Designing a minibinder for a Paenibacillus winged helix-turn-helix regulator

The chemical problem at this site is to cover a greasy, mostly helical surface, rich in methionine and leucine, while accommodating the charged side chains and glycine-containing loop beside it. The target is a winged helix-turn-helix transcriptional regulator from Paenibacillus, and the binder is an 89-residue helical miniprotein. Every structure and binding effect here is computed rather than measured.

Target sequence: MIGGRWKMRIMYQLTRQEVIRYGELKRRIPNITHKVLSSKLKELEESNIVNRKEYRQTPPRVEYSLTPRGRTLMPILEAMCKWGMHNLPK

Starting binder: DSHEKLLKKVLLAFAKKPDKFVFSIFKNPIKALFQVFGVPDKKAKKMGKRFAKFIVKLIKKYAKKLSVDQFFEKMVDYGDELLDEYESQ

Folding the sequences together gives this model.
């Protein structure tokens, strides 16, 4: 139902910053709801793509990062985007 | 950085026959990307071919009109669209 939508977007944001707080991640992805973001992060965590770290404090702090497996994915897309910018026919 | 340089060399050879080389070079790495998302081999192969064709389309249509970030945004959106289609089937 919610399928794969947002997964690559979330991974893109995690590629650009080594560790990101939940609230900052939500702010960086326009139009994503709290419900959808939480669900997609849980799916990515279960797939061993994303790490979740909760700091037990008040208020609770939750941070996300890419696993080693997750870190292998996005450099391919980033390289193709960088290549496109430098080498696209005009 | 070193993989980016390799890509540049491959894709400069592509300038001669862009459609053929983009399709042949990128379909398998993109298939592997979808497989990490849990897409089975047969479906990931089909999705990788579609994504490679999309990259060729972007190159032909938007080269002068897009920043790097805008180009990447379109690729990310299309990748998520393909994943959404797979999950809805």
């Amino acid at each position: 139902m919610i399928g794969g939508r947002w997964k690559m977007r979330i991974m893109y944001q995690l590629t650009r910053q080594e560790v990101i707080r939940y609230g900052e991640l939500k702010r960086r992805i326009p139009n994503i709801t709290h419900k959808v973001l939480s669900s997609k992060l849980k799916e990515l965590e279960e797939s061993n793509i994303v790490n979740r770290k909760e700091y037990r404090q008040t208020p609770p702090r939750v941070e996300y990062s890419l696993t080693p497996r997750g870190r292998t994915l996005m450099p391919i897309l980033e390289a193709m985007c960088k290549w496109g910018m430098h080498n696209l026919p005009k | 950085d070193s993989h980016e340089k390799l890509l540049k060399k491959v894709l400069l050879a592509f300038a001669k026959k862009p459609d053929k080389f983009v399709f042949s070079i990128f379909k398998n790495p993109i298939k592997a990307l979808f497989q990490v998302f849990g897409v089975p081999d047969k479906k990931a192969k089909k999705m990788g071919k579609r994504f490679a064709k999309f990259i060729v389309k972007l190159i032909k249509k938007y080269a002068k009109k897009l920043s790097v970030d805008q180009f990447f945004e379109k690729m990310v959106d299309y990748g998520d669209e393909l994943l959404d289609e797979y999950e809805s089937q």

Each round modifies the running best and is compared with it. Residues belong to the binder unless marked as the target's.

1. Methionine goes in place of Leu11, which lies against target Trp83, and arginine in place of Asp84, which touches target Arg5. The variant is predicted to bind about as well as the start, which remains the running best. Met11 has no lasting contact and Arg84 meets target Gly4. New packing elsewhere, including Val22 against target Leu88, may offset what is lost.

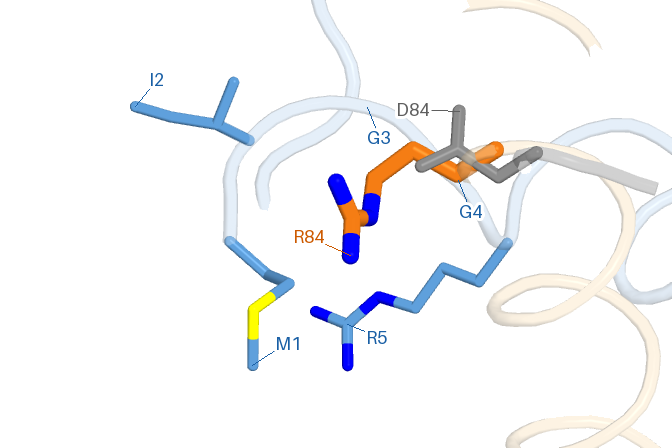
Arginine in place of Asp84 near target Gly4 and Arg5, with the old side chain gray, the new one orange and target residues blue. Only one of the repeated predictions is pictured each time, with dashes for its possible hydrogen bonds; only those that persist from model to model count as bonds in the text.

2. This round puts isoleucine in place of Val36, which touches target Ile49 and Leu73, and leucine in place of Phe72, which reaches from helix 4 to target Tyr12, Met74, Leu77 and Cys81. The design is predicted to bind far better and becomes the running best. Ile36 keeps target Ile49, Leu72 rests on target Leu77 and Glu78, and Asp69 gains a salt bridge to target Arg16. A smaller side chain at 72 may let helix 4 settle more comfortably, but neither substitution is tested alone.

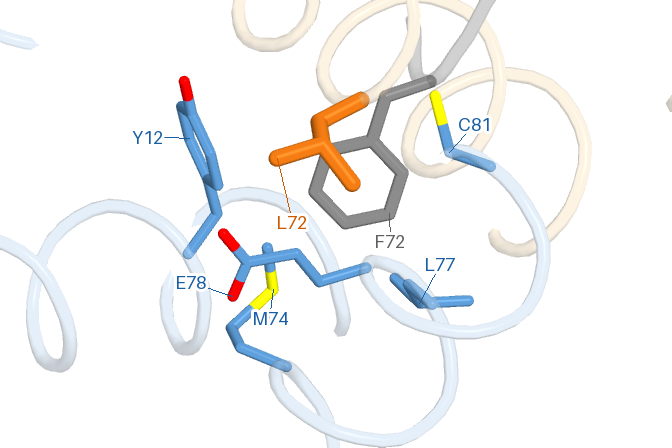
Leucine in place of Phe72, with target Tyr12, Met74, Leu77, Glu78 and Cys81.

3. Arginine goes in place of Lys17, a loop residue without steady contact; asparagine in place of Asp69, the partner of target Arg16; and isoleucine in place of Glu73, which touches target Tyr12. The result is predicted to bind better, and all three carry forward. Arg17 stays off the interface, Asn69 hydrogen-bonds to target Arg16, and Ile73 lies against target Tyr12. A nonpolar neighbor may suit that ring, though the credit cannot be divided.

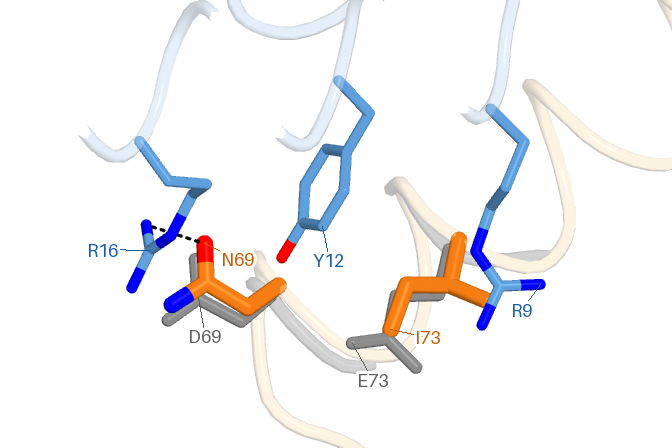
Isoleucine in place of Glu73 and asparagine in place of Asp69, with target Arg9, Tyr12 and Arg16.

4. Next come phenylalanine in place of Leu6, phenylalanine in place of Tyr78 and asparagine in place of Ser88, all at positions without a steady target contact. Predicted binding is essentially unchanged, and the running best stands. Neither phenylalanine engages the target, and Asn88 only grazes target Gly3. Leu33 loses target Ile76 and Ile36 loses a backbone hydrogen bond to target Arg69, apparently at little cost.

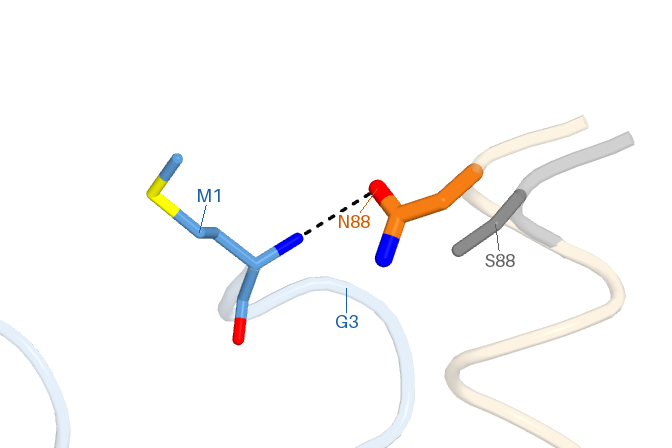
Asparagine in place of Ser88, with target Met1 and Gly3.

5. Asparagine in place of Ser88, which has no regular partner, is now tried alone. It is predicted to bind about the same and is not kept. Again Asn88 just brushes target Gly3, suggesting that this end of helix 4 is too peripheral for the substitution to matter.

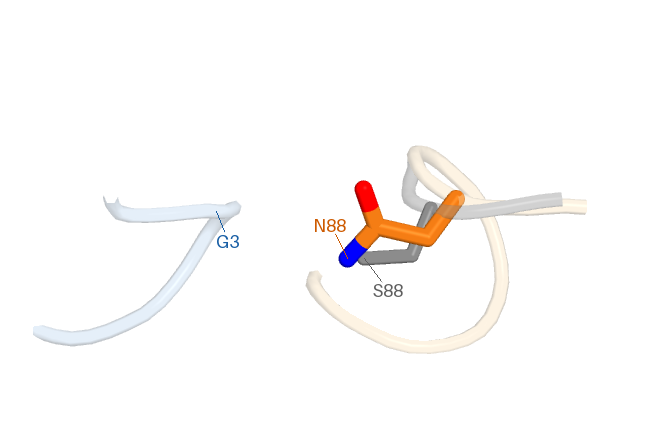
Asparagine in place of Ser88, beside target Gly3.

6. Arginine goes in place of Lys9, a helix 1 residue with no stable target contact. The prediction hardly moves, so lysine stays. Arg9 finds no partner either, and although Phe37 picks up target Leu73, exchanging one positive side chain for another off the interface plausibly changes little.

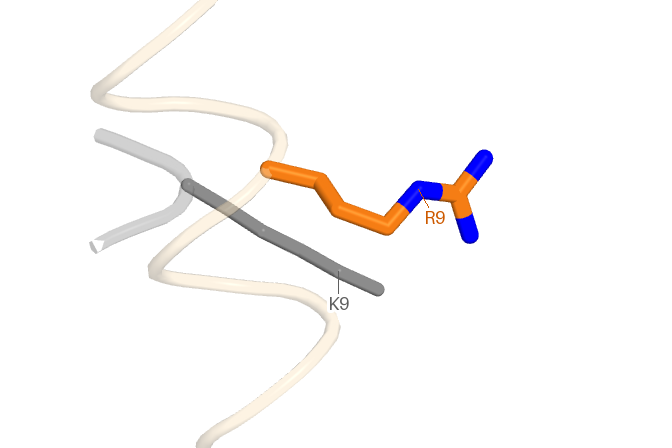
Arginine in place of Lys9, with no target residue near enough to draw.

7. In helix 2, glycine goes in place of Ala32, which makes no sustained contact. The variant is predicted to bind comparably and is set aside. Gly32 is equally unengaged, while Phe37 again reaches target Leu73. Glycine usually costs helix stability, but no penalty shows in this comparison.

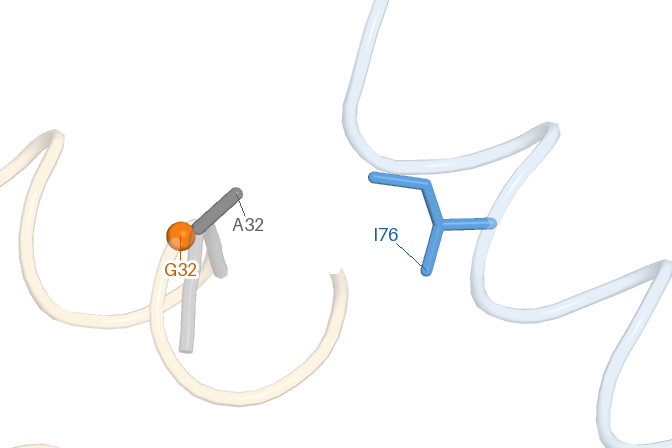
Glycine in place of Ala32, near target Ile76.

8. Glutamate is tried in place of Leu72, which in the running best sits against target Tyr12, Leu77 and Glu78. This design is predicted to bind worse, and leucine is retained. Glu72 hydrogen-bonds to target Tyr12 and touches target Met74, but it leaves target Leu77 and brings a negative charge close to target Glu78. Repulsion and the cost of stripping water from a carboxylate probably outweigh the new bond.

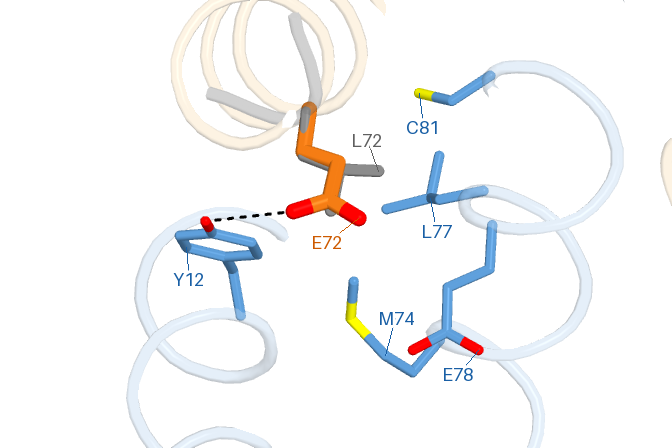
Glutamate in place of Leu72, with target Tyr12, Met74, Leu77 and Glu78.

9. Helix 1 receives arginine in place of Lys9, phenylalanine in place of Leu11 and methionine in place of Phe14. Of the old residues, only Phe14 now has a steady partner, target Leu88. The combination is predicted to bind worse and is dropped. The binder shifts: Arg9 reaches target Leu88 and the backbone of target Pro89, Phe11 meets target Met80, and Met14 meets target Trp83. Meanwhile Val22 and Phe26 lose target Trp83, and Ile30 loses target Met80. Helix 1 seems to gain its contacts at the expense of more useful ones on helix 2. Arg9 was neutral alone, which casts suspicion on the other substitutions or their combination.

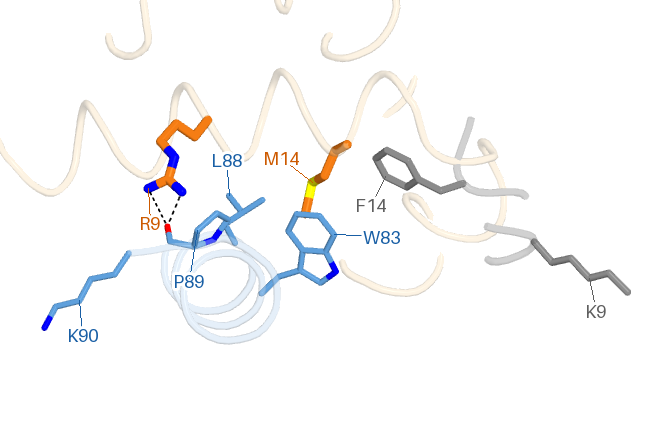
Methionine in place of Phe14 and arginine in place of Lys9, with the old binder laid onto the new pose near target Trp83, Leu88 and Pro89.

10. Valine goes in place of Leu33, which projects from helix 2 onto target Leu73, Ile76 and Leu77. With this single substitution the design is predicted to bind better, and it becomes the running best. Val33 keeps those partners and adds target Met8. The shorter, beta-branched side chain likely fits this hydrophobic patch more snugly, so added bulk is not the only route to closer packing.

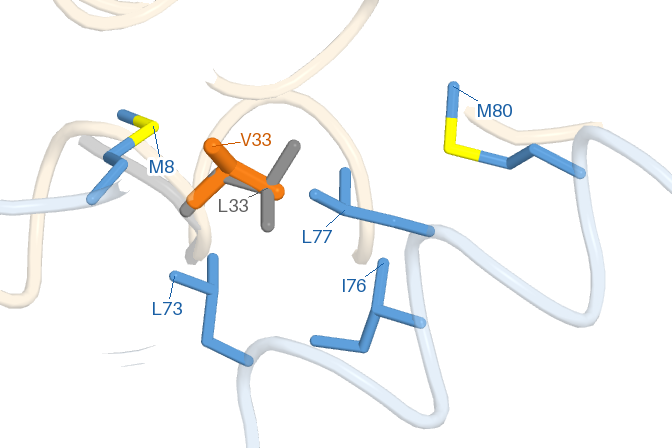
Valine in place of Leu33, among target Met8, Leu73, Ile76, Leu77 and Met80.

11. This round places glutamate in place of Asp84, which touches target Gly4 and Arg5 and hydrogen-bonds to that glycine's backbone. Predicted binding stays level, and aspartate remains. Glu84 keeps both neighbors but loses the hydrogen bond. Together with the arginine in round 1, this suggests a tolerant position.

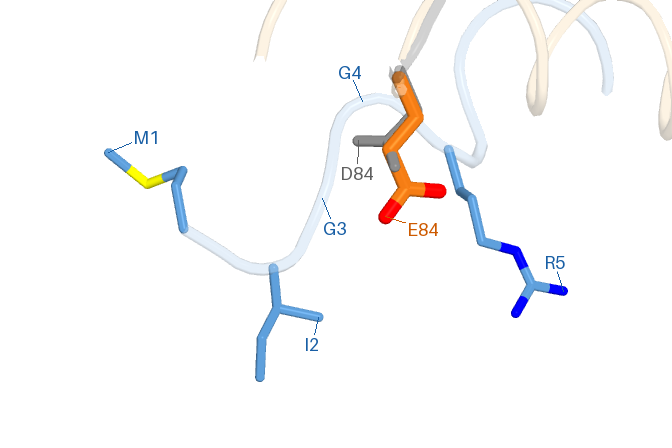
Glutamate in place of Asp84, with target Gly3, Gly4 and Arg5.

12. Valine goes in place of Ile25, which lacks a steady contact, and isoleucine in place of Phe71, which lies on target Cys81 and Met85. The pair is predicted to bind much like the running best and is not adopted. Val25 stays uninvolved and Ile71 covers the same partners, although Leu72 loses target Tyr12. Nonpolar packing at 71 apparently does not require a ring.

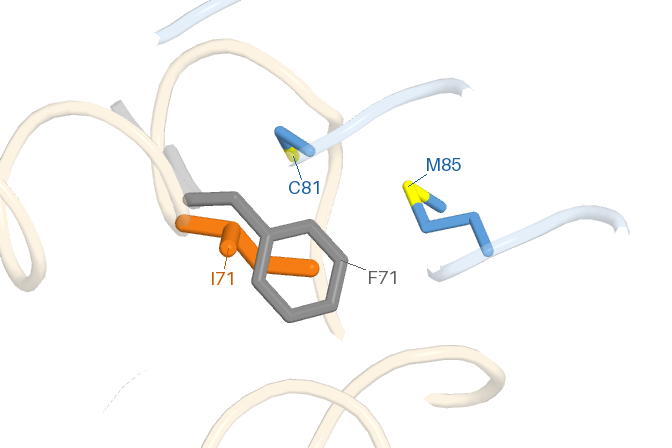
Isoleucine in place of Phe71, with target Cys81 and Met85.

13. Tyrosine is tried in place of Leu83, which rests against target Gly4. The variant is predicted to bind far worse, so leucine stays. Tyr83 still touches that glycine, but elsewhere Phe21 and Phe26 lose target Trp83, which Leu11 picks up, and Ile30 loses target Met80. The local contact does not explain the drop. Possibly a large ring against the target's backbone disturbs how helix 2 is seated.

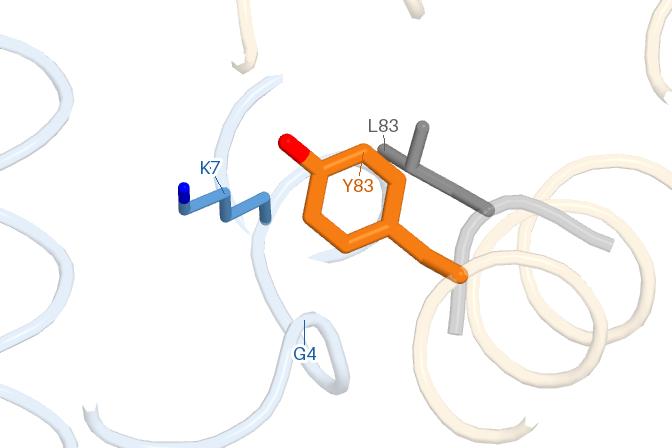
Tyrosine in place of Leu83, with target Gly4 and Lys7.

14. Serine goes in place of Asp77, which forms a salt bridge with target Arg9, and asparagine in place of Asp80, which nestles against target Arg5 through Met8 and hydrogen-bonds to the backbone of target Trp6 through Arg9. The design is predicted to bind far worse and is discarded. It cannot be placed reliably on the target, so its new contacts are unknown. Asp80 probably caps the start of a target helix, where exposed backbone NH groups favor a carboxylate over a neutral amide. Both acids go together, so their individual shares are unresolved.

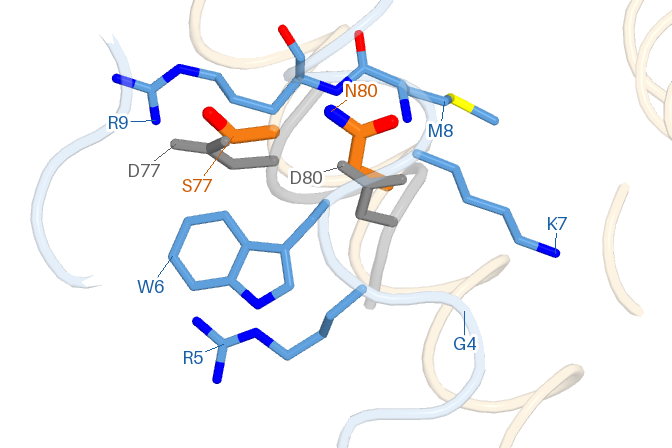
Asparagine in place of Asp80 and serine in place of Asp77, with the variant laid onto the earlier pose beside target Gly4 through Arg9.

15. The substitutions are methionine in place of Phe14, which touches target Leu88 and Pro89; glutamate in place of Ile73, which touches target Tyr12; and phenylalanine in place of Tyr78, which has no steady partner. Binding is predicted to be about equal, leaving the running best as it is. Met14 only skims target Asn87, Leu88 and Pro89, and Phe78 remains uninvolved. Glu73 lies against target Arg9 and Tyr12 and hydrogen-bonds to the tyrosine. Unless effects cancel, isoleucine at 73 matters less than round 3 might suggest.

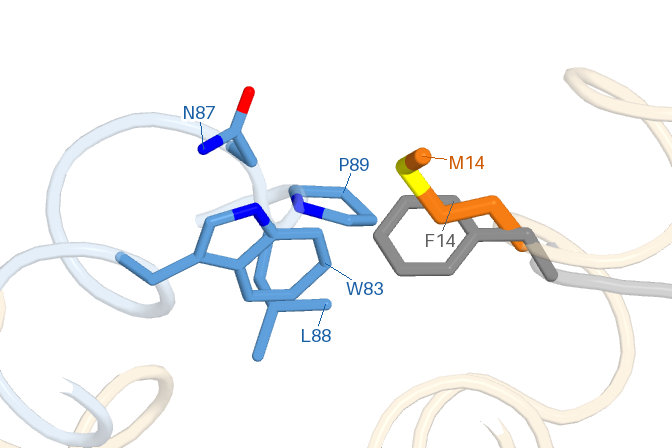
Methionine in place of Phe14, with target Trp83, Asn87, Leu88 and Pro89.

16. Glutamate goes in place of Phe21, which leans on target Trp83, and also in place of Ile73, the neighbor of target Tyr12. This version is predicted to bind far worse and is not kept. Glu21 hydrogen-bonds to target Trp83 and Glu73 forms a salt bridge with target Arg9, yet the binder shifts. Leu6 and Leu7 move onto target Cys81, while Phe14, Phe26 and Ile30 lose target Leu88, Trp83 and Met80, respectively. Since Glu73 was tolerated in round 15, the likelier cause is trading the ring at 21 for a charge within a hydrophobic cluster.

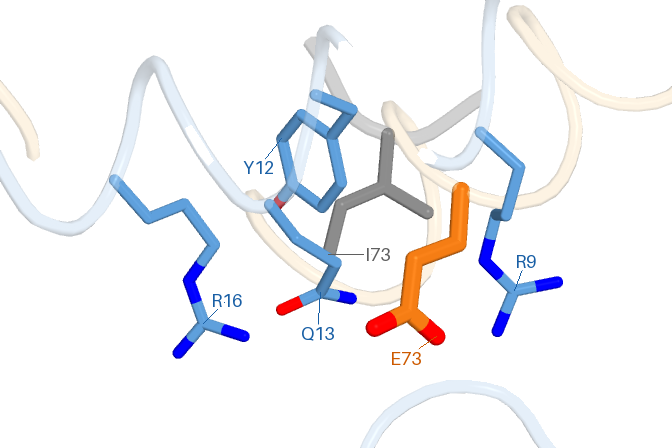
Glutamate in place of Ile73, with target Arg9, Tyr12, Gln13 and Arg16.

The best design overall comes from round 10 and carries Arg17, Val33, Ile36, Asn69, Leu72 and Ile73. It is predicted to bind far better than the start, with a confidently modelled interface.

Final binder: DSHEKLLKKVLLAFAKRPDKFVFSIFKNPIKAVFQIFGVPDKKAKKMGKRFAKFIVKLIKKYAKKLSVNQFLIKMVDYGDELLDEYESQ

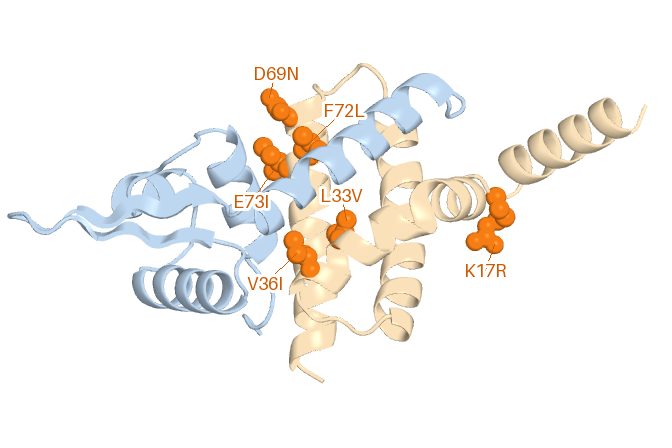
The final complex, with the target pale blue, the binder pale orange and side chains that differ from the start as orange spheres.

The predictions favor a broad nonpolar face with an acidic anchor. On helix 4, that means Asp80 against the backbone of target Trp6 through Arg9, and Asp77 paired with target Arg9. On helix 2, it means aromatic Phe21 and Phe26 on target Trp83, aliphatic Ile30 on target Met80, and compact Val33 among target Met8, Leu73, Ile76 and Leu77. Leucine is the favored size at 83 and, alongside Ile36, at 72. Positions 71, 73, 84 and 88 appear more forgiving.

The predictions disfavor a negative charge at 72 beside target Glu78, tyrosine at 83, removal of both anchoring acids, and probably a charge at 21. They also warn against gaining helix 1 contacts or new polar bonds when the price is helix 2's packing on target Met80 and Trp83.